User: The target is large ribosomal subunit protein bL12 from Prochlorococcus marinus.

Target sequence: MSKKTDEILDSLKSLSLLEASELVKQIEEAFGVSAAASAGVVMAAPGAGGGASAAGEAAEEKTEFDVILESFDAAAKIKVLKEVRNATGLGLGEAKAMVEAAPKTIKEGASKEDAEALKKAIEAVGGKVTLK

Starting antibody Fv: VH: DVQLQESGPSLVKPSQTLSLTCSVTGDSISSNIWSWIRKFPGNRLEYMGYVDPDGDTYYNPSLKSRISITRDTSKNQYYLDLNSVTTEDTATYYCANDDLDYWGQGTLVTVSA VL: DIVLTQSPATLSVTPGNSVSLSCRASQSVRNFLHWYQQKSHESPRLLIKYASERMSGIPSRFRGRGRGTRFRLSINSVETEDFGMYFCQQSRGDLLTFGGGTKLEIK

This is the structural model for those sequences.
């Protein structure tokens, strides 16, 4: 185990959840791999394999959602930014970077109620949002 | 292209209110976030605060009791009021956009008896 | 408040040589670190945003790097128009803060 690896681990421990998520995306971009699909699969995995035989075929009901900002009208950018800041608690610069990086996950693991409220708020001001 | 220009008095007496205007061309002030920054003698820069498209503001906590940032959308201007100034408020005041990539030319305000 | 510490305070260089300016943050600012140049009697000019993204019209001799708490601005083959003050600025939190500056001057 290298000293360099230990130093990196210590630095990672100081990161917030949002900082860790951003780092994962930058690692994905640098190495051409994806961790986001694995996270979505983990969120959907529990309770899979129900024996339902009815027309309501076994789409597992999700209890947590990732909120993805897909796009926004250029004229709506600042209003979308304000909604993202309200929902995430991020500072102005950090929230702006997140919005400008659309399509971008802006909140992970939100309840159905919170995810739908955020989608509605953003779409009301000219953004487009997907829940996954 | 966005252009910003500060205007206002260059001399203000202690205990008075420093009032500055930023005139914006090339963008609507109701479509962006607009900031005030000042530079003290000795090259220290301080972010003062901003106003957003809804008129909501953020202020540097060190100034919060004395600062007001407002706007007039019909004139495409936004304003800085800094109350109860002292000689320590002597600085060059800049207006800027939210990304701080468009700045006004700056205006020196001296606070002196 | 996130404190940005720039070093050295002054950097004397002969034109044609290369320099590196340091900015250290008191806590992680991720890549929300930006570099400005300010010459006498001018407004600050944004050179680099998000640690490494050079603004349009900025010569390629300016390069930014870093993440987290440690950042550098490199100027390869300094030209006479490069002399002046350089500031780093962070935008991670609501309160934007600036470093104390590095003066780049002719040796």
């Amino acid at each position: 185990m290298s000293k360099k690896t230990d130093e990196i681990l210590d630095s990672l421990k100081s990161l917030s959840l949002l900082e860790a998520s951003e780092l994962v995306k930058q690692i994905e971009e640098a190495f051409g791999v994806s961790a986001a699909a694995s996270a979505g699969v983990v969120m959907a995995a529990p309770g899979a394999g129900g024996g339902a035989s009815a027309a309501g075929e076994a789409a597992e009901e999700k209890t947590e959602f990732d909120v993805i900002l897909e796009s926004f009208d250029a004229a709506a950018k600042i209003k979308v930014l304000k909604e993202v800041r309200n929902a995430t608690g991020l500072g102005l610069g950090e929230a702006k970077a997140m919005v400008e990086a659309a399509p971008k996950t802006i909140k992970e693991g939100a309840s159905k109620e919170d995810a739908e409220a955020l989608k509605k708020a953003i779409e009301a001001v000219g953004g487009k949002v997907t829940l996954k | 292209d966005v252009q910003l220009q500060e205007s206002g008095p260059s001399l203000v007496k202690p205990s008075q209110t420093l009032s500055l205007t930023c005139s914006v061309t090339g963008d609507s002030i109701s479509s962006n976030i607009w900031s005030w920054i000042r530079k003290f003698p000795g090259n220290r820069l301080e972010y003062m605060g901003y106003v957003d498209p809804d008129g909501d503001t953020y202020y540097n906590p060190s100034l919060k009791s004395r600062i007001s940032i407002t706007r007039d959308t019909s004139k495409n201007q936004y304003y800085l009021d800094l109350n109860s100034v002292t000689t320590e408020d002597t600085a060059t005041y800049y207006c800027a956009n939210d990304d701080l990539d468009y700045w006004g030319q700056g205006t020196l305000v001296t606070v002196s008896a | 408040d996130i404190v940005l510490t720039q070093s050295p305070a002054t950097l004397s260089v002969t034109p044609g040589n290369s320099v590196s300016l340091s900015c250290r943050a008191s806590q992680s600012v991720r890549n929300f670190l930006h570099w400005y140049q300010q010459k006498s009697h001018e407004s600050p000019r944004l050179l680099i945003k998000y640690a490494s993204e050079r603004m349009s019209g900025i010569p390629s001799r300016f390069r930014g790097r870093g993440r987290g708490t440690r950042f550098r601005l490199s100027i390869n083959s300094v030209e006479t128009e490069d002399f002046g003050m350089y500031f780093c600025q962070q935008s991670r939190g609501d309160l934007l803060t600036f470093g104390g500056g590095t003066k780049l001057e002719i040796k």

All structures and outcomes here come from computation, not from experiment.

Numbering each chain sequentially, what do light-chain S91I and D94W in CDR-L3 do?

Expert: They are predicted to strengthen binding, and this design becomes the running best. Light-chain I91 keeps the backbone hydrogen bond to target G93 and adds packing there. Light-chain D94 forms a salt bridge with target R85 and a hydrogen bond to the L92 backbone, whereas W94 lies against R85, L90 and G91 and hydrogen-bonds to the G89 and L90 backbone. A flat ring plausibly suits this glycine-rich loop, though neither substitution is tested alone.

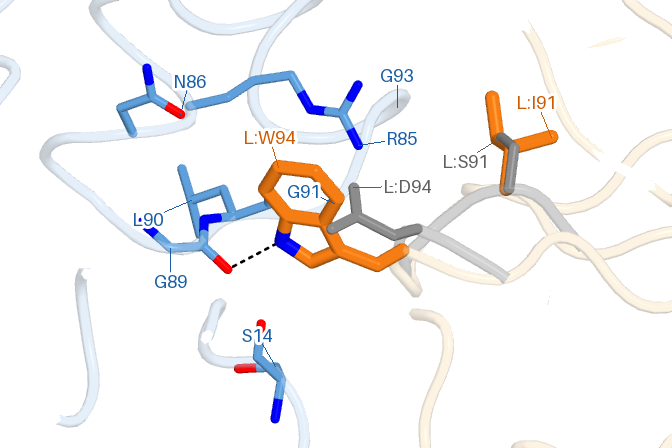
Light-chain S91I and D94W, with old side chains gray, new ones orange, and target residues including R85, L90 and G93 blue. Dashes in these pictures mark polar contacts in a single prediction; a bond that most other predictions lack is treated as absent in the text.

User: What about heavy-chain N32Q in CDR-H1 with D52A in CDR-H2?

Expert: The pair is computed to be strongly unfavorable. Heavy-chain N32 only grazes target I78, while D52 rests against target K82 in a salt bridge that alanine cannot make. That loss may matter, but the variant has no reliable placement to show it.

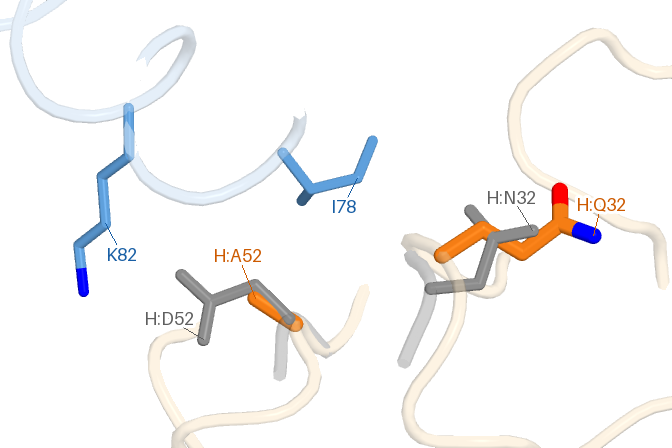
Heavy-chain N32Q and D52A with target I78 and K82.

User: And heavy-chain D52N with light-chain I91L?

Expert: Binding is predicted to weaken greatly. Asparagine lacks the charge that pairs with target K82, and leucine changes the shape beside target G93. The modelled complex is too uncertain to separate these effects.

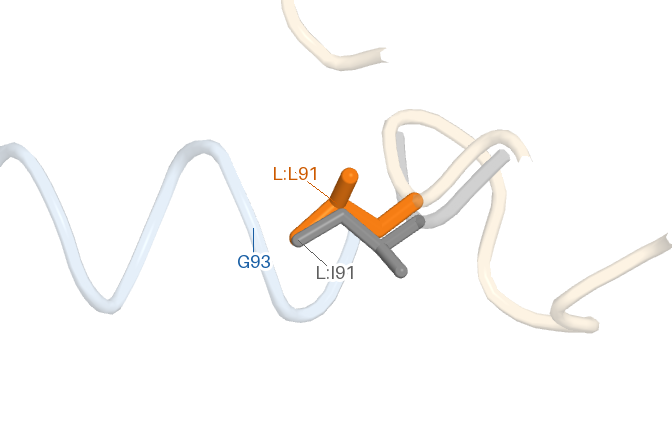
Light-chain I91L with target G93.

User: How does heavy-chain D101E in CDR-H3 fare?

Expert: It is computed to be neutral, so the running best stays. Neither acid makes lasting contact with the target.

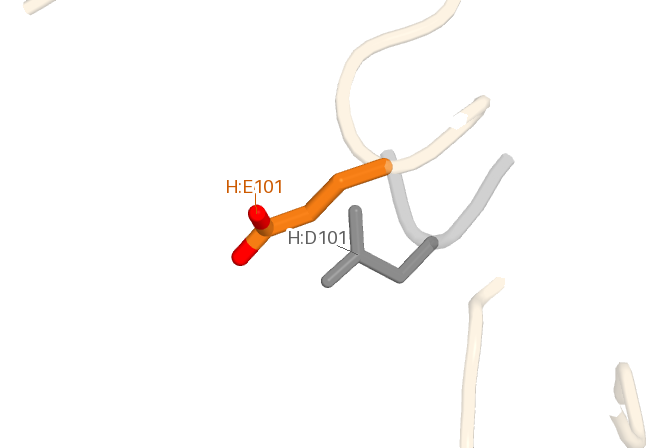
Heavy-chain D101E, with no target residue close enough to draw.

User: What does light-chain G93N in CDR-L3 do?

Expert: It is predicted to weaken binding. Both residues merely brush target G91 and L92, so the contacts do not explain why. The binder's loop may need glycine's flexibility.

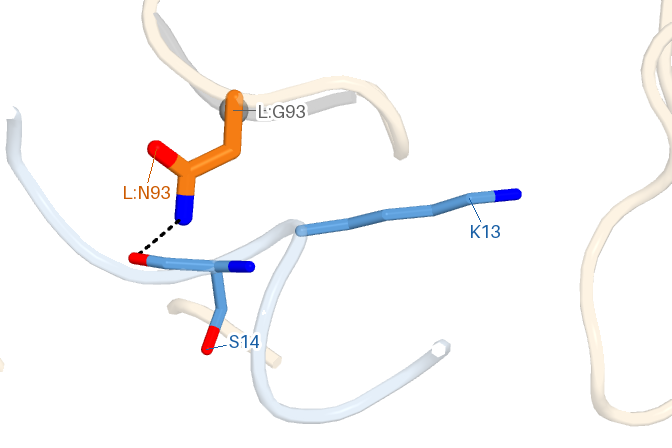
Light-chain G93N with target K13 and S14.

User: And heavy-chain D99R in CDR-H3?

Expert: The computed effect is very unfavorable. Heavy-chain D99 forms a salt bridge with target K96, which arginine would probably repel, although no dependable binding arrangement emerges.

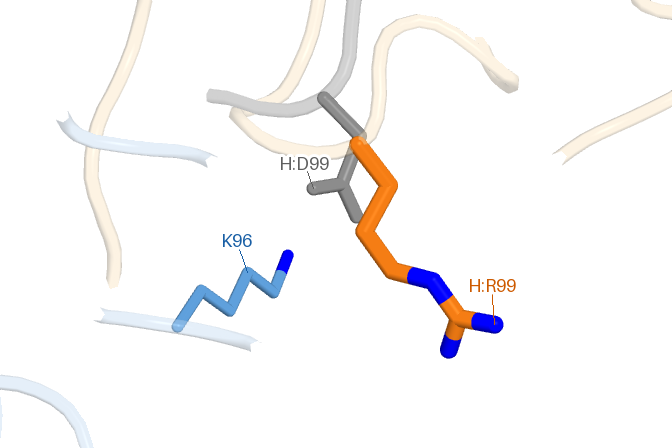
Heavy-chain D99R with target K96.

User: What happens with heavy-chain N32F and Y50T?

Expert: Together they are predicted to weaken binding. Heavy-chain Y50 in CDR-H2 hydrogen-bonds to target R85, whereas the shorter threonine makes no stable contact. Heavy-chain F32 also loses the faint touch on target I78. The missing hydrogen bond is a likely contributor.

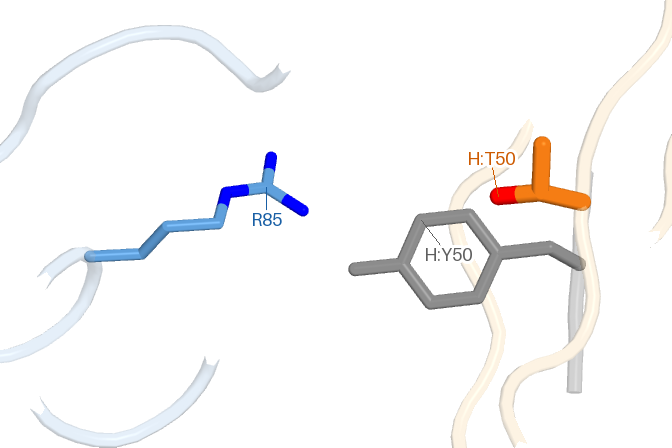
Heavy-chain Y50T with target R85.

User: What about heavy-chain D52W?

Expert: It is computed to be favorable and joins the running best. Tryptophan gives up the salt bridge to target K82 but spreads across I78, L81, K82, R85 and L92, while heavy-chain I33 and Y50 gain packing against target L92. Covering this helical patch of hydrophobic residues and long basic side chains seems to outweigh the costs. Those also include the salt bridge from heavy-chain D54 to target K79 and the hydrogen bond from light-chain W94 to target L90.

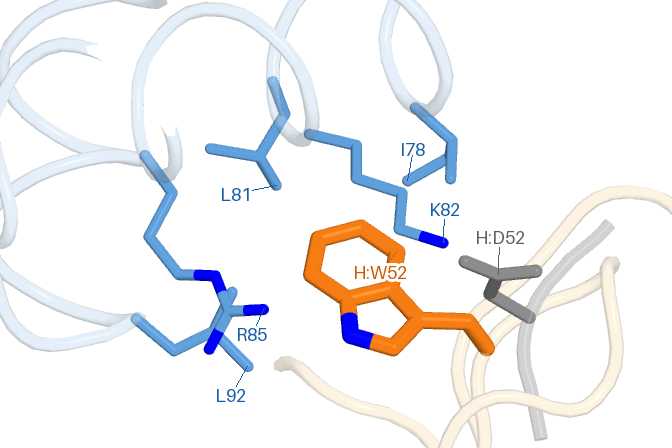
Heavy-chain D52W with target I78, L81, K82, R85 and L92.

User: How does heavy-chain D99G compare?

Expert: Predicted binding is essentially unchanged, and D99 is kept. Glycine loses the salt bridge and hardly reaches target K96, but it also removes a charge close to target E100. The lost attraction and relieved repulsion may cancel.

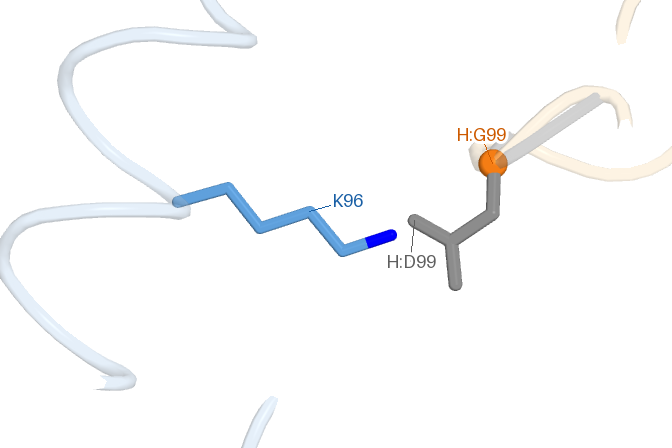
Heavy-chain D99G with target K96.

User: And heavy-chain W52I?

Expert: This is predicted to weaken binding sharply. Of the patch that tryptophan covers, isoleucine retains only target K82. Hydrophobicity alone appears insufficient, since isoleucine offers neither the ring's breadth nor aspartate's charge.

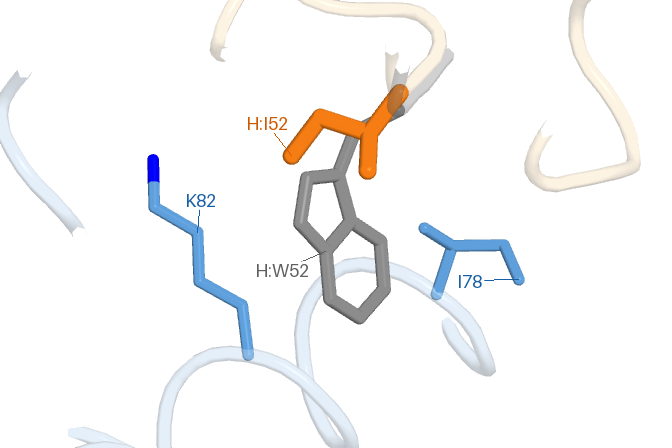
Heavy-chain W52I with target I78 and K82.

User: What does light-chain F32K in CDR-L1 do?

Expert: It is computed to be unfavorable. Phenylalanine lies over target G93, E94 and A97, while lysine contacts only E94, without a salt bridge, and the binder shifts. The small residues on this helix probably leave a flat surface better suited to a ring.

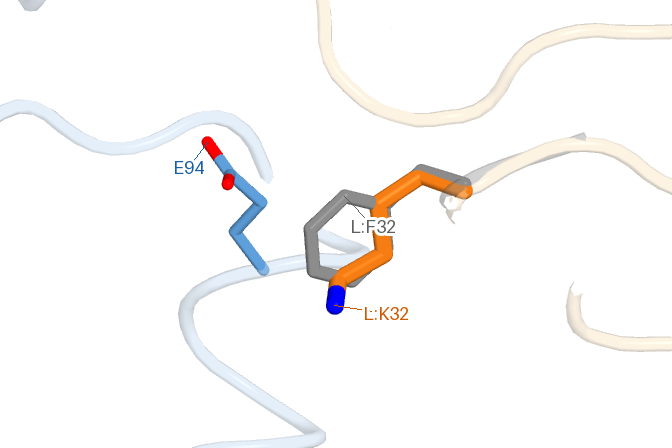
Light-chain F32K with target E94.

User: What about heavy-chain Y50H with light-chain R92Y in CDR-L3?

Expert: Weaker binding is predicted. Heavy-chain H50 loses the hydrogen bond to target R85 and most of the packing against L92. Light-chain Y92 still leans on target E94 but cannot form arginine's salt bridge. Either loss could be responsible.

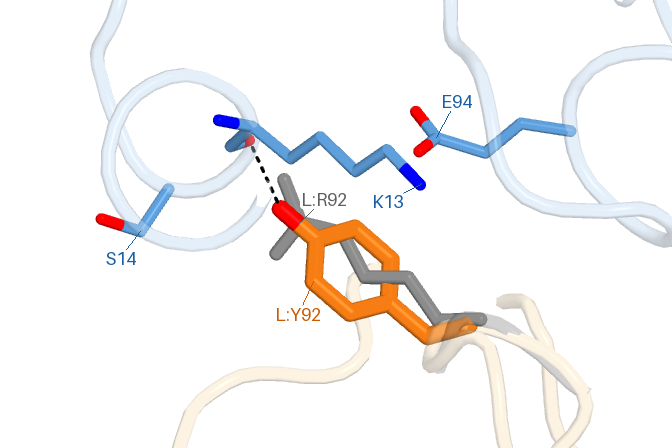
Light-chain R92Y with target K13, S14 and E94.

User: What does heavy-chain D99R do with W52 in place?

Expert: It is again computed to be highly unfavorable. The salt bridge gives way to a glancing contact with target K96. Since glycine is tolerated, the trouble is probably arginine's positive charge or bulk rather than the missing acid.

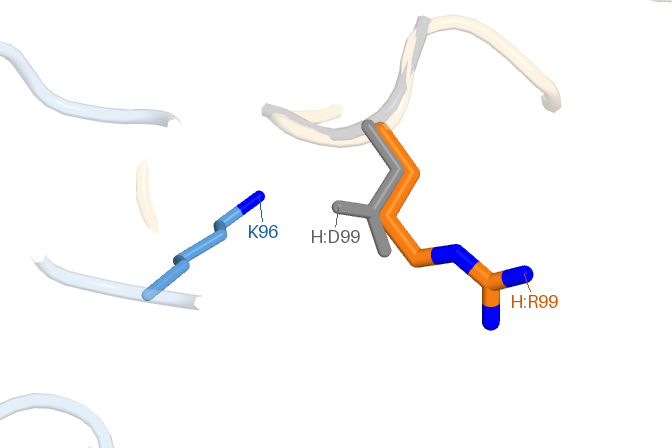
Heavy-chain D99R with target K96.

User: How about heavy-chain N32D and Y58F with light-chain M55E and I91S?

Expert: The combination is predicted to strengthen binding and becomes the running best. Heavy-chain D32 still skims target I78 and now also K96, where its negative charge may help. Heavy-chain position 58 in CDR-H2 and light-chain position 55 in CDR-L2 have no persistent target contact before or after. Restoring light-chain S91 trades packing against target G93 for light touches on G93 and E94. These contacts do not clearly explain the gain, and no single substitution can be credited.

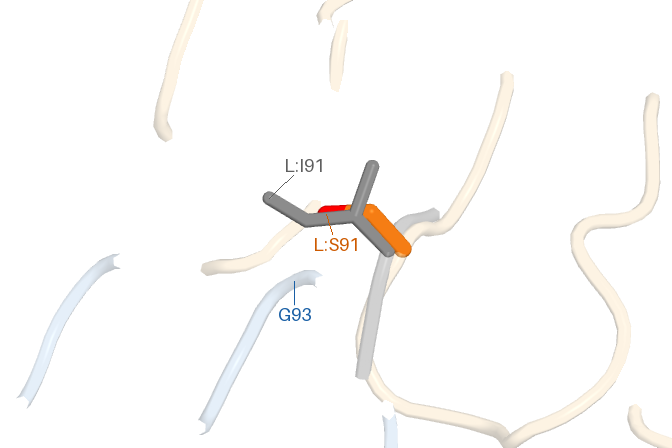
Light-chain I91S with target G93.

User: And heavy-chain D101E with light-chain R92Y?

Expert: This pairing is computed to be unfavorable. Light-chain Y92 replaces the salt bridge to target E94 with packing alone, and heavy-chain D99 now sits near the like charge of target E100. Heavy-chain position 101 remains out of contact, and D101E is neutral alone in an earlier design, which points to the lost arginine.

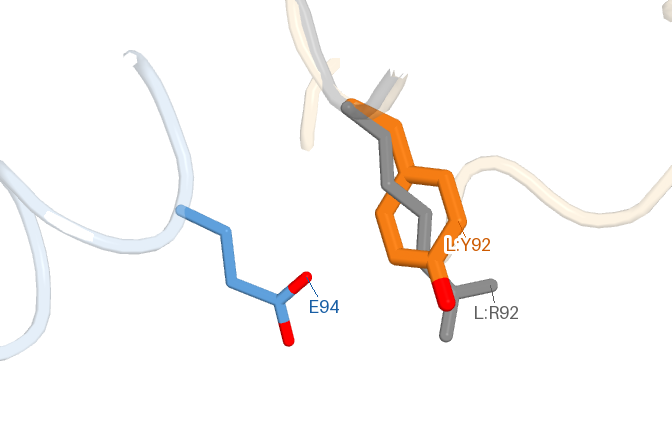
Light-chain R92Y with target E94.

User: What about heavy-chain D32F, Y50E and D99T with light-chain F32M?

Expert: A large weakening of binding is predicted, so the running best stands. Heavy-chain E50 makes a salt bridge with target R85 in place of tyrosine's hydrogen bond but loses L92. Heavy-chain T99 gives up target K96 and just brushes G93, while heavy-chain F32 keeps only a faint touch on K96. Light-chain M32 contacts target L90 and E94 instead of G93, E94 and A97.

The binder shifts, gaining contacts from heavy-chain W52 to target R85 and from light-chain G93 to the target G91 backbone. However, heavy-chain I33 leaves target I78, and light-chain W94 leaves target G89. The damage cannot be assigned to one substitution.

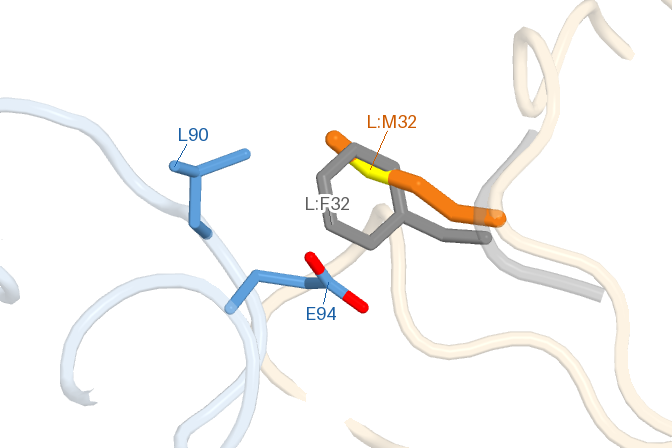
Light-chain F32M with target L90 and E94.

User: Which design is best overall, and what does this target want?

Expert: The best carries heavy-chain N32D, D52W and Y58F with light-chain M55E and D94W. It is predicted to bind far more strongly than the start, with moderate confidence in the modelled interface.

Its sequence is: VH: DVQLQESGPSLVKPSQTLSLTCSVTGDSISSDIWSWIRKFPGNRLEYMGYVWPDGDTFYNPSLKSRISITRDTSKNQYYLDLNSVTTEDTATYYCANDDLDYWGQGTLVTVSA VL: DIVLTQSPATLSVTPGNSVSLSCRASQSVRNFLHWYQQKSHESPRLLIKYASERESGIPSRFRGRGRGTRFRLSINSVETEDFGMYFCQQSRGWLLTFGGGTKLEIK

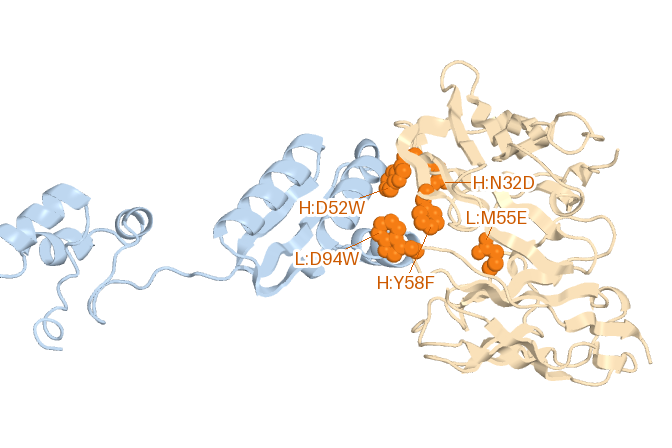
The whole final complex, with the target pale blue, the binder pale orange and side chains that differ from the start as orange spheres.

The predictions favor broad aromatic side chains at the core of the interface. Heavy-chain W52, the clearest single gain, covers target I78, L81, K82 and L92, flanked by heavy-chain I33 and P53. Heavy-chain Y50 hydrogen-bonds to target R85 and meets L92. Light-chain F32 covers target G93, E94 and A97, and light-chain W94 lies along R85 and the G89 to G91 loop.

Complementary charges surround this core. Heavy-chain D54 and D56 pair with target K82, and heavy-chain D98 and D99 with target K96, though D99 can give way to glycine. Light-chain R30 and R92 pair with target E94. Of these, only heavy-chain D99 and light-chain R92 are varied.

The predictions argue against arginine at heavy-chain 99, isoleucine at heavy-chain 52, lysine at light-chain 32 and asparagine at light-chain 93. Designs that put alanine or asparagine at heavy-chain 52, or replace heavy-chain Y50 or light-chain R92, are also computed to be unfavorable, though always alongside other substitutions.